Case study of a minibinder against a bacterial thioester hydrolase

The target is a putative bacterial acyl-CoA thioester hydrolase.

Target sequence: MTSITLRFLAEPSTVNFGGKVHGGTVMKWIDEAGYACATTWSKRYCVTVFIGSIRFHHPIMIGDLVEVDARLAYTGTSSMNIVVEVRSGDMKGGEMQKTAECLIVFVSVDSHGRPLPVSAYTPGTPEEAVLAERVRVHLTASRAASGQS

Starting binder sequence: DEKALRELSKIFIKAFGELKKKNGNDDEETLNKDNIDKVEEIVESLAEEFIEENKGEYSEEEIELFRYHAKRVIKLTRKFLSGDFDLDEFSSQ

Modelled complex:
Amino acid sequence: MTSITLRFLAEPSTVNFGGKVHGGTVMKWIDEAGYACATTWSKRYCVTVFIGSIRFHHPIMIGDLVEVDARLAYTGTSSMNIVVEVRSGDMKGGEMQKTAECLIVFVSVDSHGRPLPVSAYTPGTPEEAVLAERVRVHLTASRAASGQS
Amino acid sequence: DEKALRELSKIFIKAFGELKKKNGNDDEETLNKDNIDKVEEIVESLAEEFIEENKGEYSEEEIELFRYHAKRVIKLTRKFLSGDFDLDEFSSQ
């Protein structure tokens, strides 16, 4: 199992004045979906160690149907690189649209916070291989962004 | 304790969100070597706020374990960013 989708309605408690969901709440949803994906793969406790490539395309409004789709794209020895896509749409039958996306990385750990190995993920389709390469490129760029090479 | 590790993840997410808001309005923001020190500072501040807000619910031992894990998460993040942490070895399993 390499993906998890959470589905729910955007509730009043998650919004700012104006009826839009806080960006911080969307980030919390991303982490929750990513965690579910990571723990399903590893069968272990996981911690977040990286967040990047976050893009917000559209606001999410109170009462929208929200889907948070987390997919495992790339594994290291102990790490799981998960791409999260947030989609939303109003319940009046409109199409769901991509409203946010993020790369989030989890590490499997023991009860003392020490890294544990995870099963290696091998892309099984060309689309999965492209996603894995995109993640690799993003990580390489984030490591180079400081100019410290 | 699993509950403590999840609270740390929430704190990490919140810290990064605060960094993003400071950096501008058209932000594709990525955690990197240039901003990890600031993120660590915010994580430490939020962790102490969490401890203070929940002081009566946890023993001193649980609080120290929470601080230990907060430091471990940042250390793991720094290793991940440096490339020293397992990116090139995922196929070895």
């Amino acid at each position: 199992m390499t993906s998890i989708t959470l589905r729910f309605l955007a509730e009043p408690s998650t919004v700012n004045f104006g009826g839009k969901v806080h960006g911080g709440t969307v980030m919390k949803w991303i982490d929750e979906a990513g965690y579910a994906c990571a723990t399903t793969w590893s069968k272990r406790y996981c911690v977040t160690v990286f967040i990047g490539s976050i893009r917000f395309h559209h606001p999410i409004m109170i009462g929208d149907l929200v889907e948070v789709d987390a997919r495992l794209a790339y594994t290291g020895t102990s790490s799981m690189n998960i791409v999260v896509e947030v989609r939303s749409g109003d319940m009046k039958g409109g199409e769901m649209q991509k409203t946010a996306e993020c790369l989030i990385v989890f590490v499997s750990v023991d009860s003392h916070g020490r890294p544990l190995p995870v099963s290696a993920y091998t892309p099984g389709t060309p689309e999965e291989a492209v996603l894995a390469e995109r993640v690799r490129v993003h990580l390489t760029a984030s490591r180079a962004a400081s100019g410290q090479s | 304790d699993e509950k403590a590790l999840r609270e740390l993840s929430k704190i990490f997410i919140k810290a990064f969100g605060e960094l993003k808001k400071k950096n501008g309005n058209d932000d594709e923001e990525t955690l990197n070597k240039d901003n990890i020190d600031k993120v660590e500072e915010i994580v430490e501040s939020l962790a102490e706020e969490f401890i203070e807000e929940n002081k009566g619910e946890y023993s001193e031992e649980e609080i120290e374990l929470f601080r230990y894990h907060a430091k471990r998460v940042i250390k793991l993040t720094r290793k991940f960013l440096s490339g020293d942490f397992d990116l090139d070895e995922f196929s070895s399993q």

All structures and binding outcomes here are computed predictions, not laboratory measurements.

1. Following H69Q, L87K and Q93M, the complex is predicted to be about equally stable. In the binder's third helix, H69 rests against target H112, whereas glutamine only grazes that loop. In the binder's tail, position 87 makes no lasting contact, while M93 reaches target P115. The starting design remains the parent sequence.

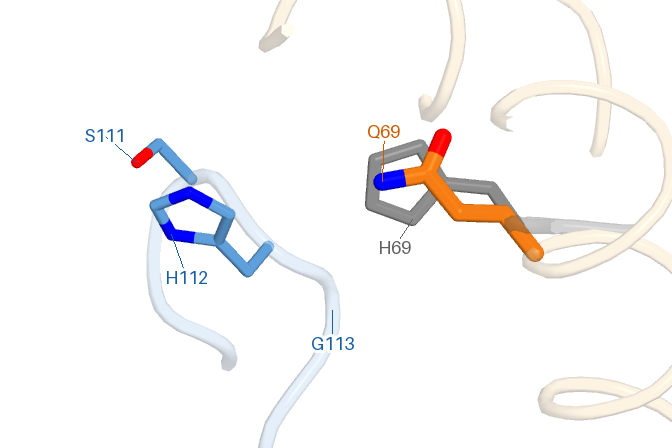
H69Q is shown beside target S111, H112 and G113, with the old side chain gray, the new one orange and target residues blue. Dashes in these pictures mark polar contacts in a single prediction; the text follows the consensus of the predictions, so the two can differ.

2. The D34N and F80V mutant is predicted to bind more weakly than the parent sequence. F80, in the binder's third helix, fills a hydrophobic patch formed by target V49, F50, V105 and L139. The smaller valine no longer reaches V105 or L139, a likely cost, although the loop change D34N also gives up a contact with target S146. Neither change is kept.

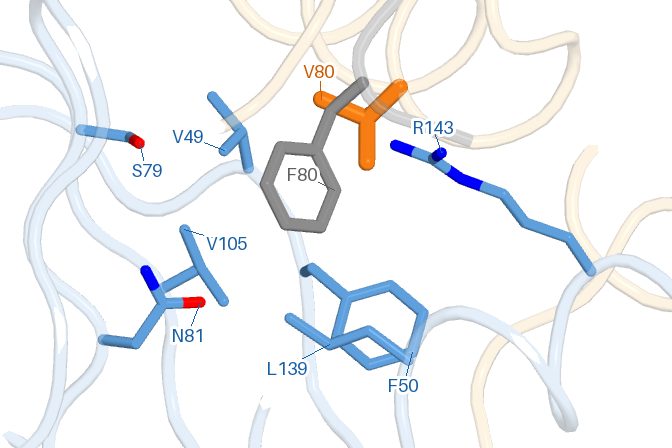
F80V is shown with target V49, F50, V105 and L139.

3. Here L31N, Y68R and H69F are examined, and predicted binding is diminished. Binder loop residue L31 lies against target F50 and forms a backbone hydrogen bond with target I51; the polar asparagine loses the bond and most of the contact. In the third helix, R68 stays clear of the target, while F69 extends to target V47 and V109. The loop's loss may outweigh this gain, and the mutant is set aside.

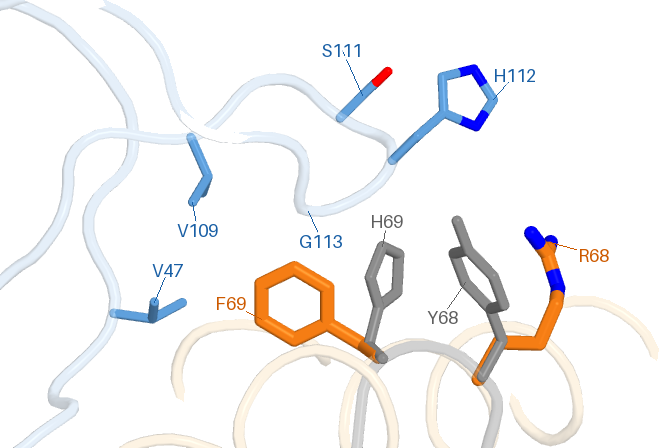
H69F and Y68R are shown with target V47, V109 and H112.

4. When introduced together, S9N and D27K improve predicted binding. In the binder's first helix, S9 scarcely reaches the target, but the longer asparagine meets target V47 and hydrogen bonds to the backbone of C46 and T48. An amide suits the exposed polar groups of a strand. The loop residue K27 only brushes target I54 and R55, though its share of the gain is unresolved. This mutant becomes the parent sequence.

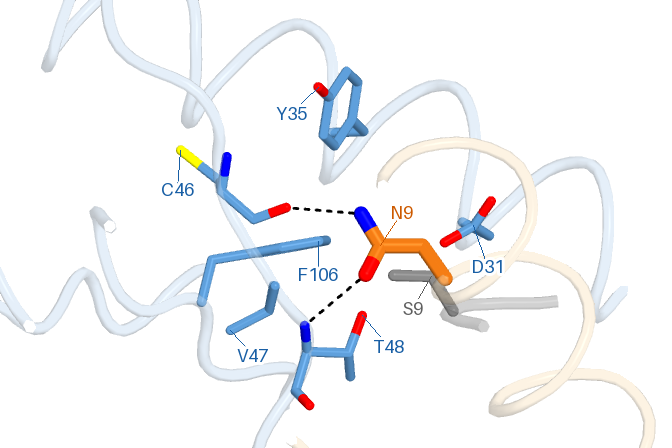
S9N is shown with target C46, V47 and T48.

5. With D1S, I13M and T77A in place, the binder is expected to bind better. In its first helix, M13 keeps isoleucine's contacts with target M27, D31 and I51 and adds I104, perhaps because the flexible chain reaches deeper. In the third helix, A77 still touches target V49 but gives up threonine's hydrogen bond to its backbone, which therefore seems dispensable. The terminal S1 skims target S111. All three changes are carried forward.

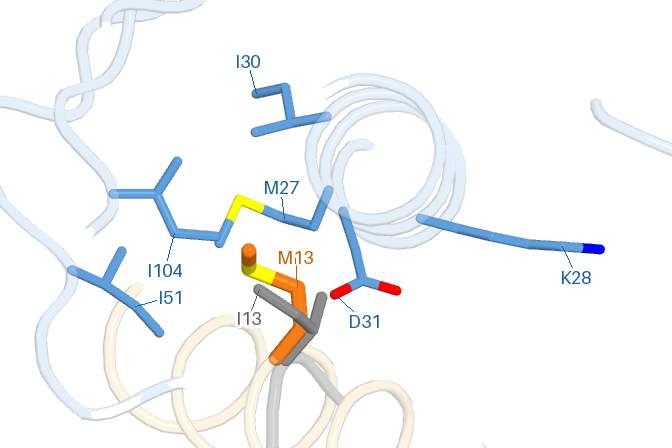
I13M is shown with target M27, D31, I51 and I104.

6. The L5F and V73Q mutant binds more tightly in the prediction. Where leucine makes only glancing contact from the binder's first helix, the broad ring of F5 settles against target Y45, V47, V109, S111 and G113. In the third helix, Q73 exchanges valine's contact with target V47 for a hydrogen bond to the T48 backbone. Either change could contribute, and both enter the parent sequence.

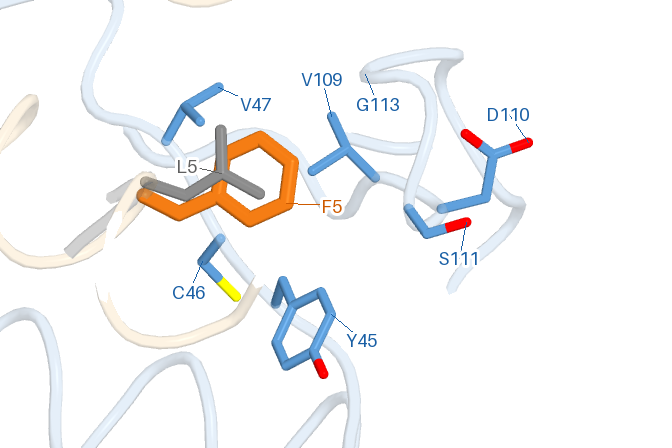
L5F is shown with target Y45, V47, V109 and S111.

7. Following L31Q, K33R and Q73E, the modelled complex is far less stable. No reliable binding geometry emerges, so only the old contacts offer clues. In the binder's loop, L31 covers target F50 and K33 touches target S146, while Q73 bonds to the target T48 backbone. Glutamate cannot donate a hydrogen bond as glutamine can, and position 31 again turns polar; either might be responsible. The parent sequence stands.

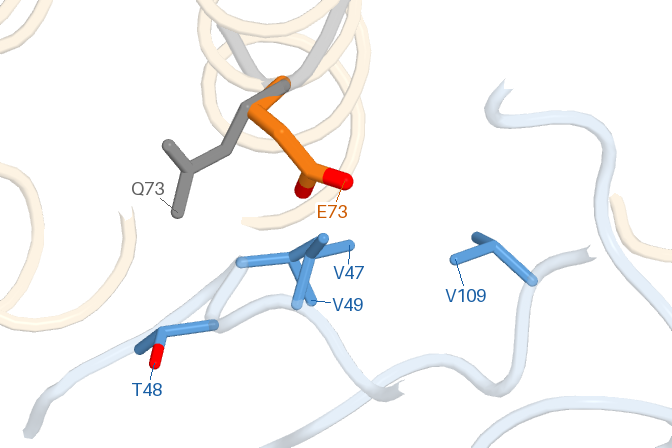
Q73E is shown near target V47, T48 and V49, with the mutant laid onto the earlier design's pose.

8. Compared with the parent sequence, the E29M and F80Y mutant is predicted to bind about the same. Binder loop position 29 pairs with target S53 and I54 through its backbone, which methionine does equally well. Y80 keeps most of phenylalanine's contacts, losing target L139 but hydrogen bonding to target N81. This patch apparently accepts either aromatic ring. Neither change is adopted.

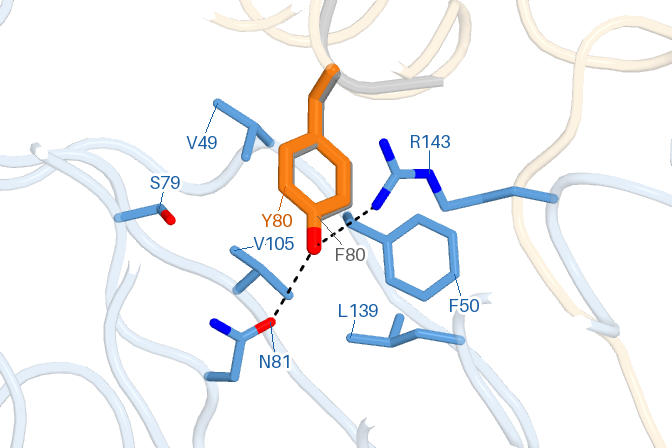
F80Y is shown with target F50, N81, V105 and L139.

9. Next come E28Q and H69E, which together diminish predicted binding. In the binder's loop, Q28 stays against target S53 and R55 but lacks glutamate's hydrogen bond to S53. H69, which in this parent sequence bonds to the target S111 backbone and leans on H112, gives way to a glutamate that hardly engages either. Both losses could matter, and the mutant is dropped.

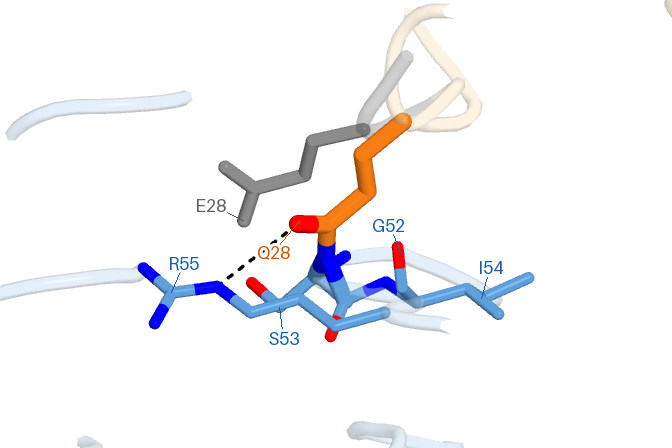
E28Q is shown with target S53 and R55.

10. Introducing K20E, L31Y and E89M greatly impairs predicted binding. From the binder's first helix, K20 lies along target I54 and F56, which the shorter, acidic glutamate fails to do. Y31 still meets target F50, but its hydrogen bond goes to the V49 backbone, and the pairing with I51 disappears. Binder residues 28 and 29 also lose their bonds to target S53, suggesting a displaced loop. M89 in the tail merely grazes target T77. The parent sequence is retained.

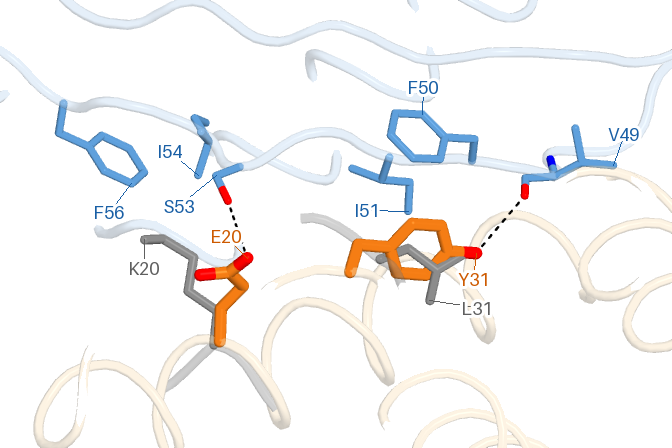
L31Y and K20E are shown with target V49, F50, I51, I54 and F56.

11. With E2K, N9S and E89A in place, the binder is expected to bind about as well as before. In the first helix, K2 touches target Y45 just as glutamate does, and tail position 89 remains out of contact. S9 gives up asparagine's bonds to target C46 and T48, but bonds to D31 and touches Y35. These alternative partners may compensate, so asparagine is not essential in this setting. The changes are not kept.

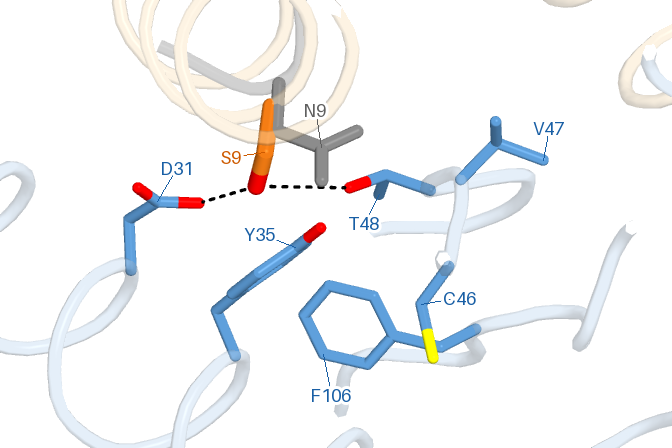
N9S is shown with target D31, Y35, C46 and T48.

12. The E28Q and N32P mutant is predicted to bind far less tightly than the parent sequence. Both changes lie in the binder's loop: Q28 loses hold of target S53, and P32 nearly loses asparagine's contact with target S146. The backbone bond between binder E29 and target S53 also disappears. Proline restricts the backbone and may distort the loop, though its effect is not isolated. The mutant is discarded.

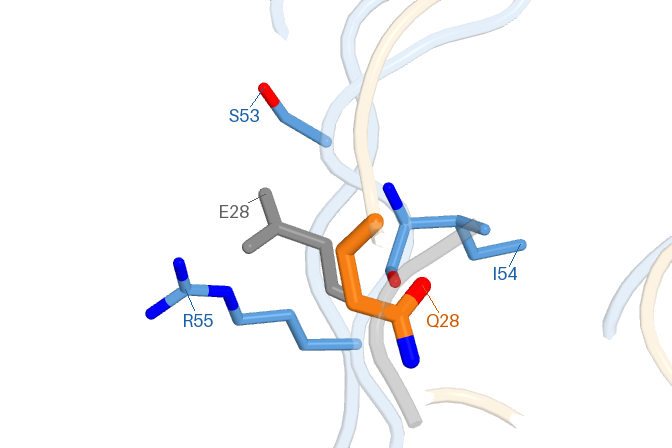
E28Q is shown with target S53, I54 and R55.

13. Following N9Y, F80Q and F85V, the predicted complex is far less stable. The new contacts cannot be read because the binder has no dependable placement. Tyrosine may be too bulky where N9 fits against the target strand, glutamine puts a polar group into the hydrophobic site of F80, and valine shrinks a tail residue that covers target V107 and P115. Any of these could contribute, and none is retained.

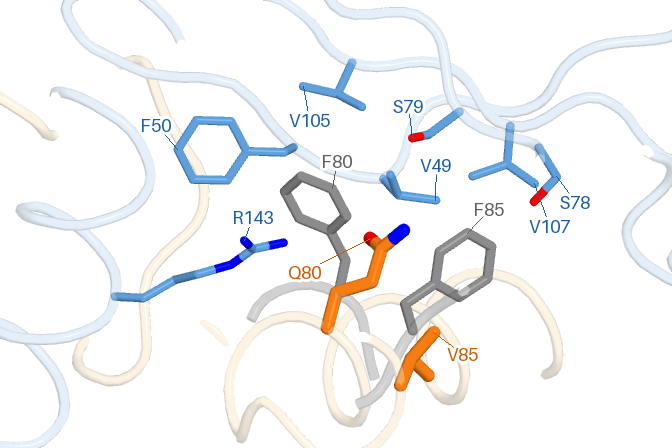
F80Q and F85V are shown with target V49, F50, V105 and V107, with the mutant laid onto the earlier design's pose.

14. Against the parent sequence, the K27R, E28Q and H69N mutant is predicted to bind more tightly. N69 keeps histidine's contacts with target S111 and H112 and adds a hydrogen bond to the G113 backbone. The binder's loop also shifts: Q28 leaves target S53 to touch M27 and pair with the I54 backbone, while binder D26 pairs with target F56. R27 approaches target R55, a repulsion that is apparently tolerated. Since E28Q also appears in weaker mutants, its effect may depend on its companions. This mutant becomes the parent sequence.

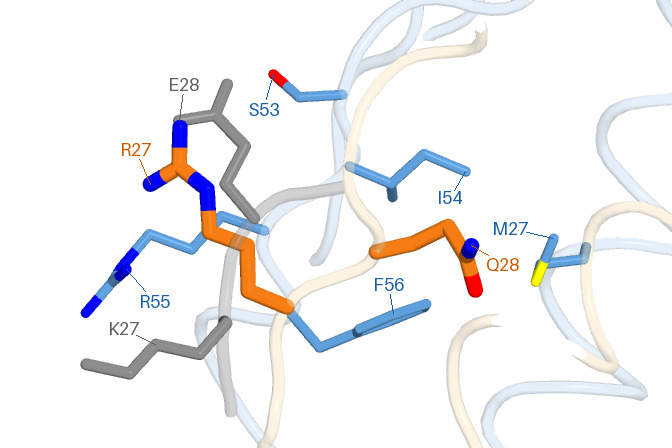
E28Q and K27R are shown with target M27, I54, R55 and F56, with the old binder laid onto the new pose.

15. Here E2A, K10R and Q28E are examined, and predicted binding is essentially unaffected. In the binder's first helix, A2 largely releases target Y45, and R10, like lysine, only brushes target D31. E28 loses glutamine's contacts, but binder E29 resumes backbone pairing with target S53 and I54. The loop thus seems to have two comparable arrangements. The parent sequence is unchanged.

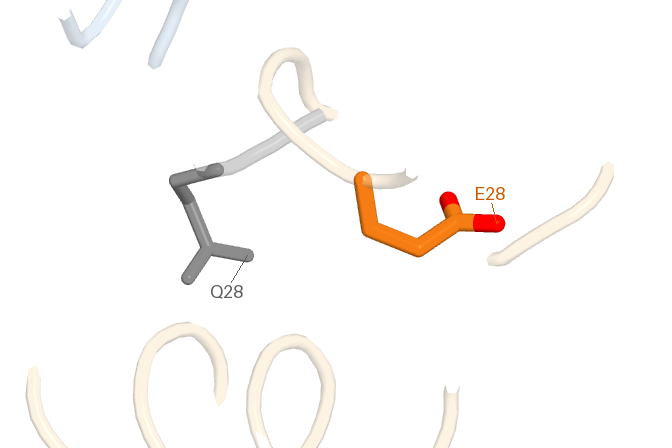
Q28E is shown with the old binder laid onto the new pose and no target residue close enough to draw.

16. When introduced into this binder, F5I and L87Y impair predicted binding. I5 still touches target Y45 and V47 but falls short of V109 and S111, which phenylalanine reaches. Tail position 87 makes no lasting contact with either side chain, so the lost ring is the likelier cause, although the binder's loop contacts also shift. Neither change is kept.

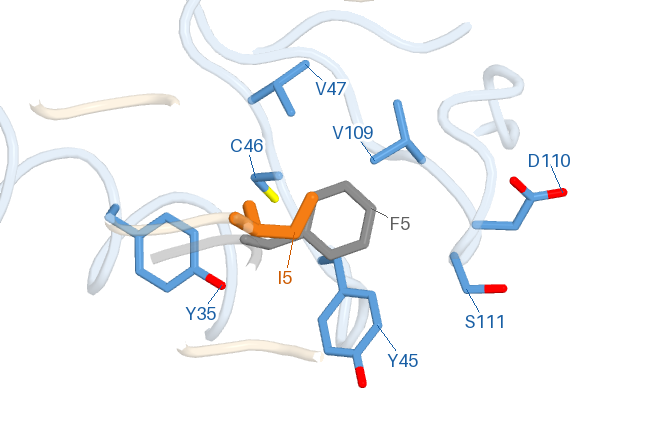
F5I is shown with target Y45, V47, V109 and S111.

The best design is mutant 14, which is predicted to bind far better than the starting binder. It carries D1S, L5F, S9N, I13M, D27R, E28Q, H69N, V73Q and T77A.

Final binder sequence: SEKAFRELNKIFMKAFGELKKKNGNDRQETLNKDNIDKVEEIVESLAEEFIEENKGEYSEEEIELFRYNAKRQIKLARKFLSGDFDLDEFSSQ

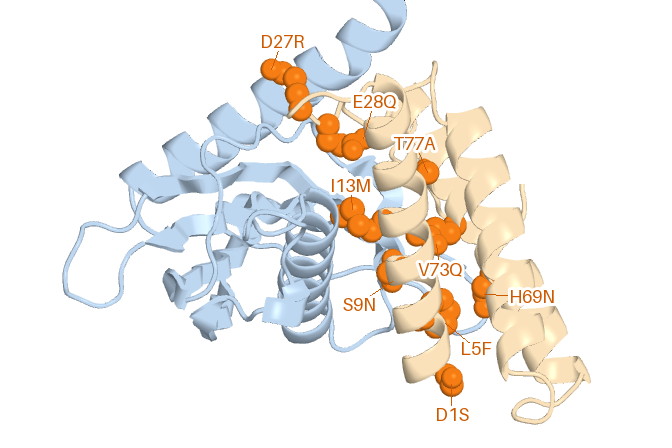
The final complex is shown with the target pale blue, the binder pale orange and side chains that differ from the start as orange spheres.

Although the changes come in groups, the predictions favor a binder that combines hydrophobic cover with hydrogen bonds to the target's backbone, especially along its C46 to F56 stretch. They favor phenylalanine at binder position 5, over target Y45, V47 and V109, and phenylalanine or tyrosine at 80, over target V49, F50 and V105. Binder F12, M13 and F16 supply nonpolar contact around target I51 and M27, while alanine suffices at 77. Neutral amides suit binder positions 9, 69 and 73, facing the backbone of target C46, T48, S111 and G113, with serine an alternative at 9.

The predictions also favor keeping binder L31 and a loop free to pair with the target backbone between I51 and F56; side-chain identity at 28 and 29 appears less critical. Features to avoid, each seen only alongside other changes, are smaller aliphatic or polar replacements for the rings at 5 and 80, polar or bulky replacements for L31, proline at 32, tyrosine at 9, and glutamate at 20, 69 or 73.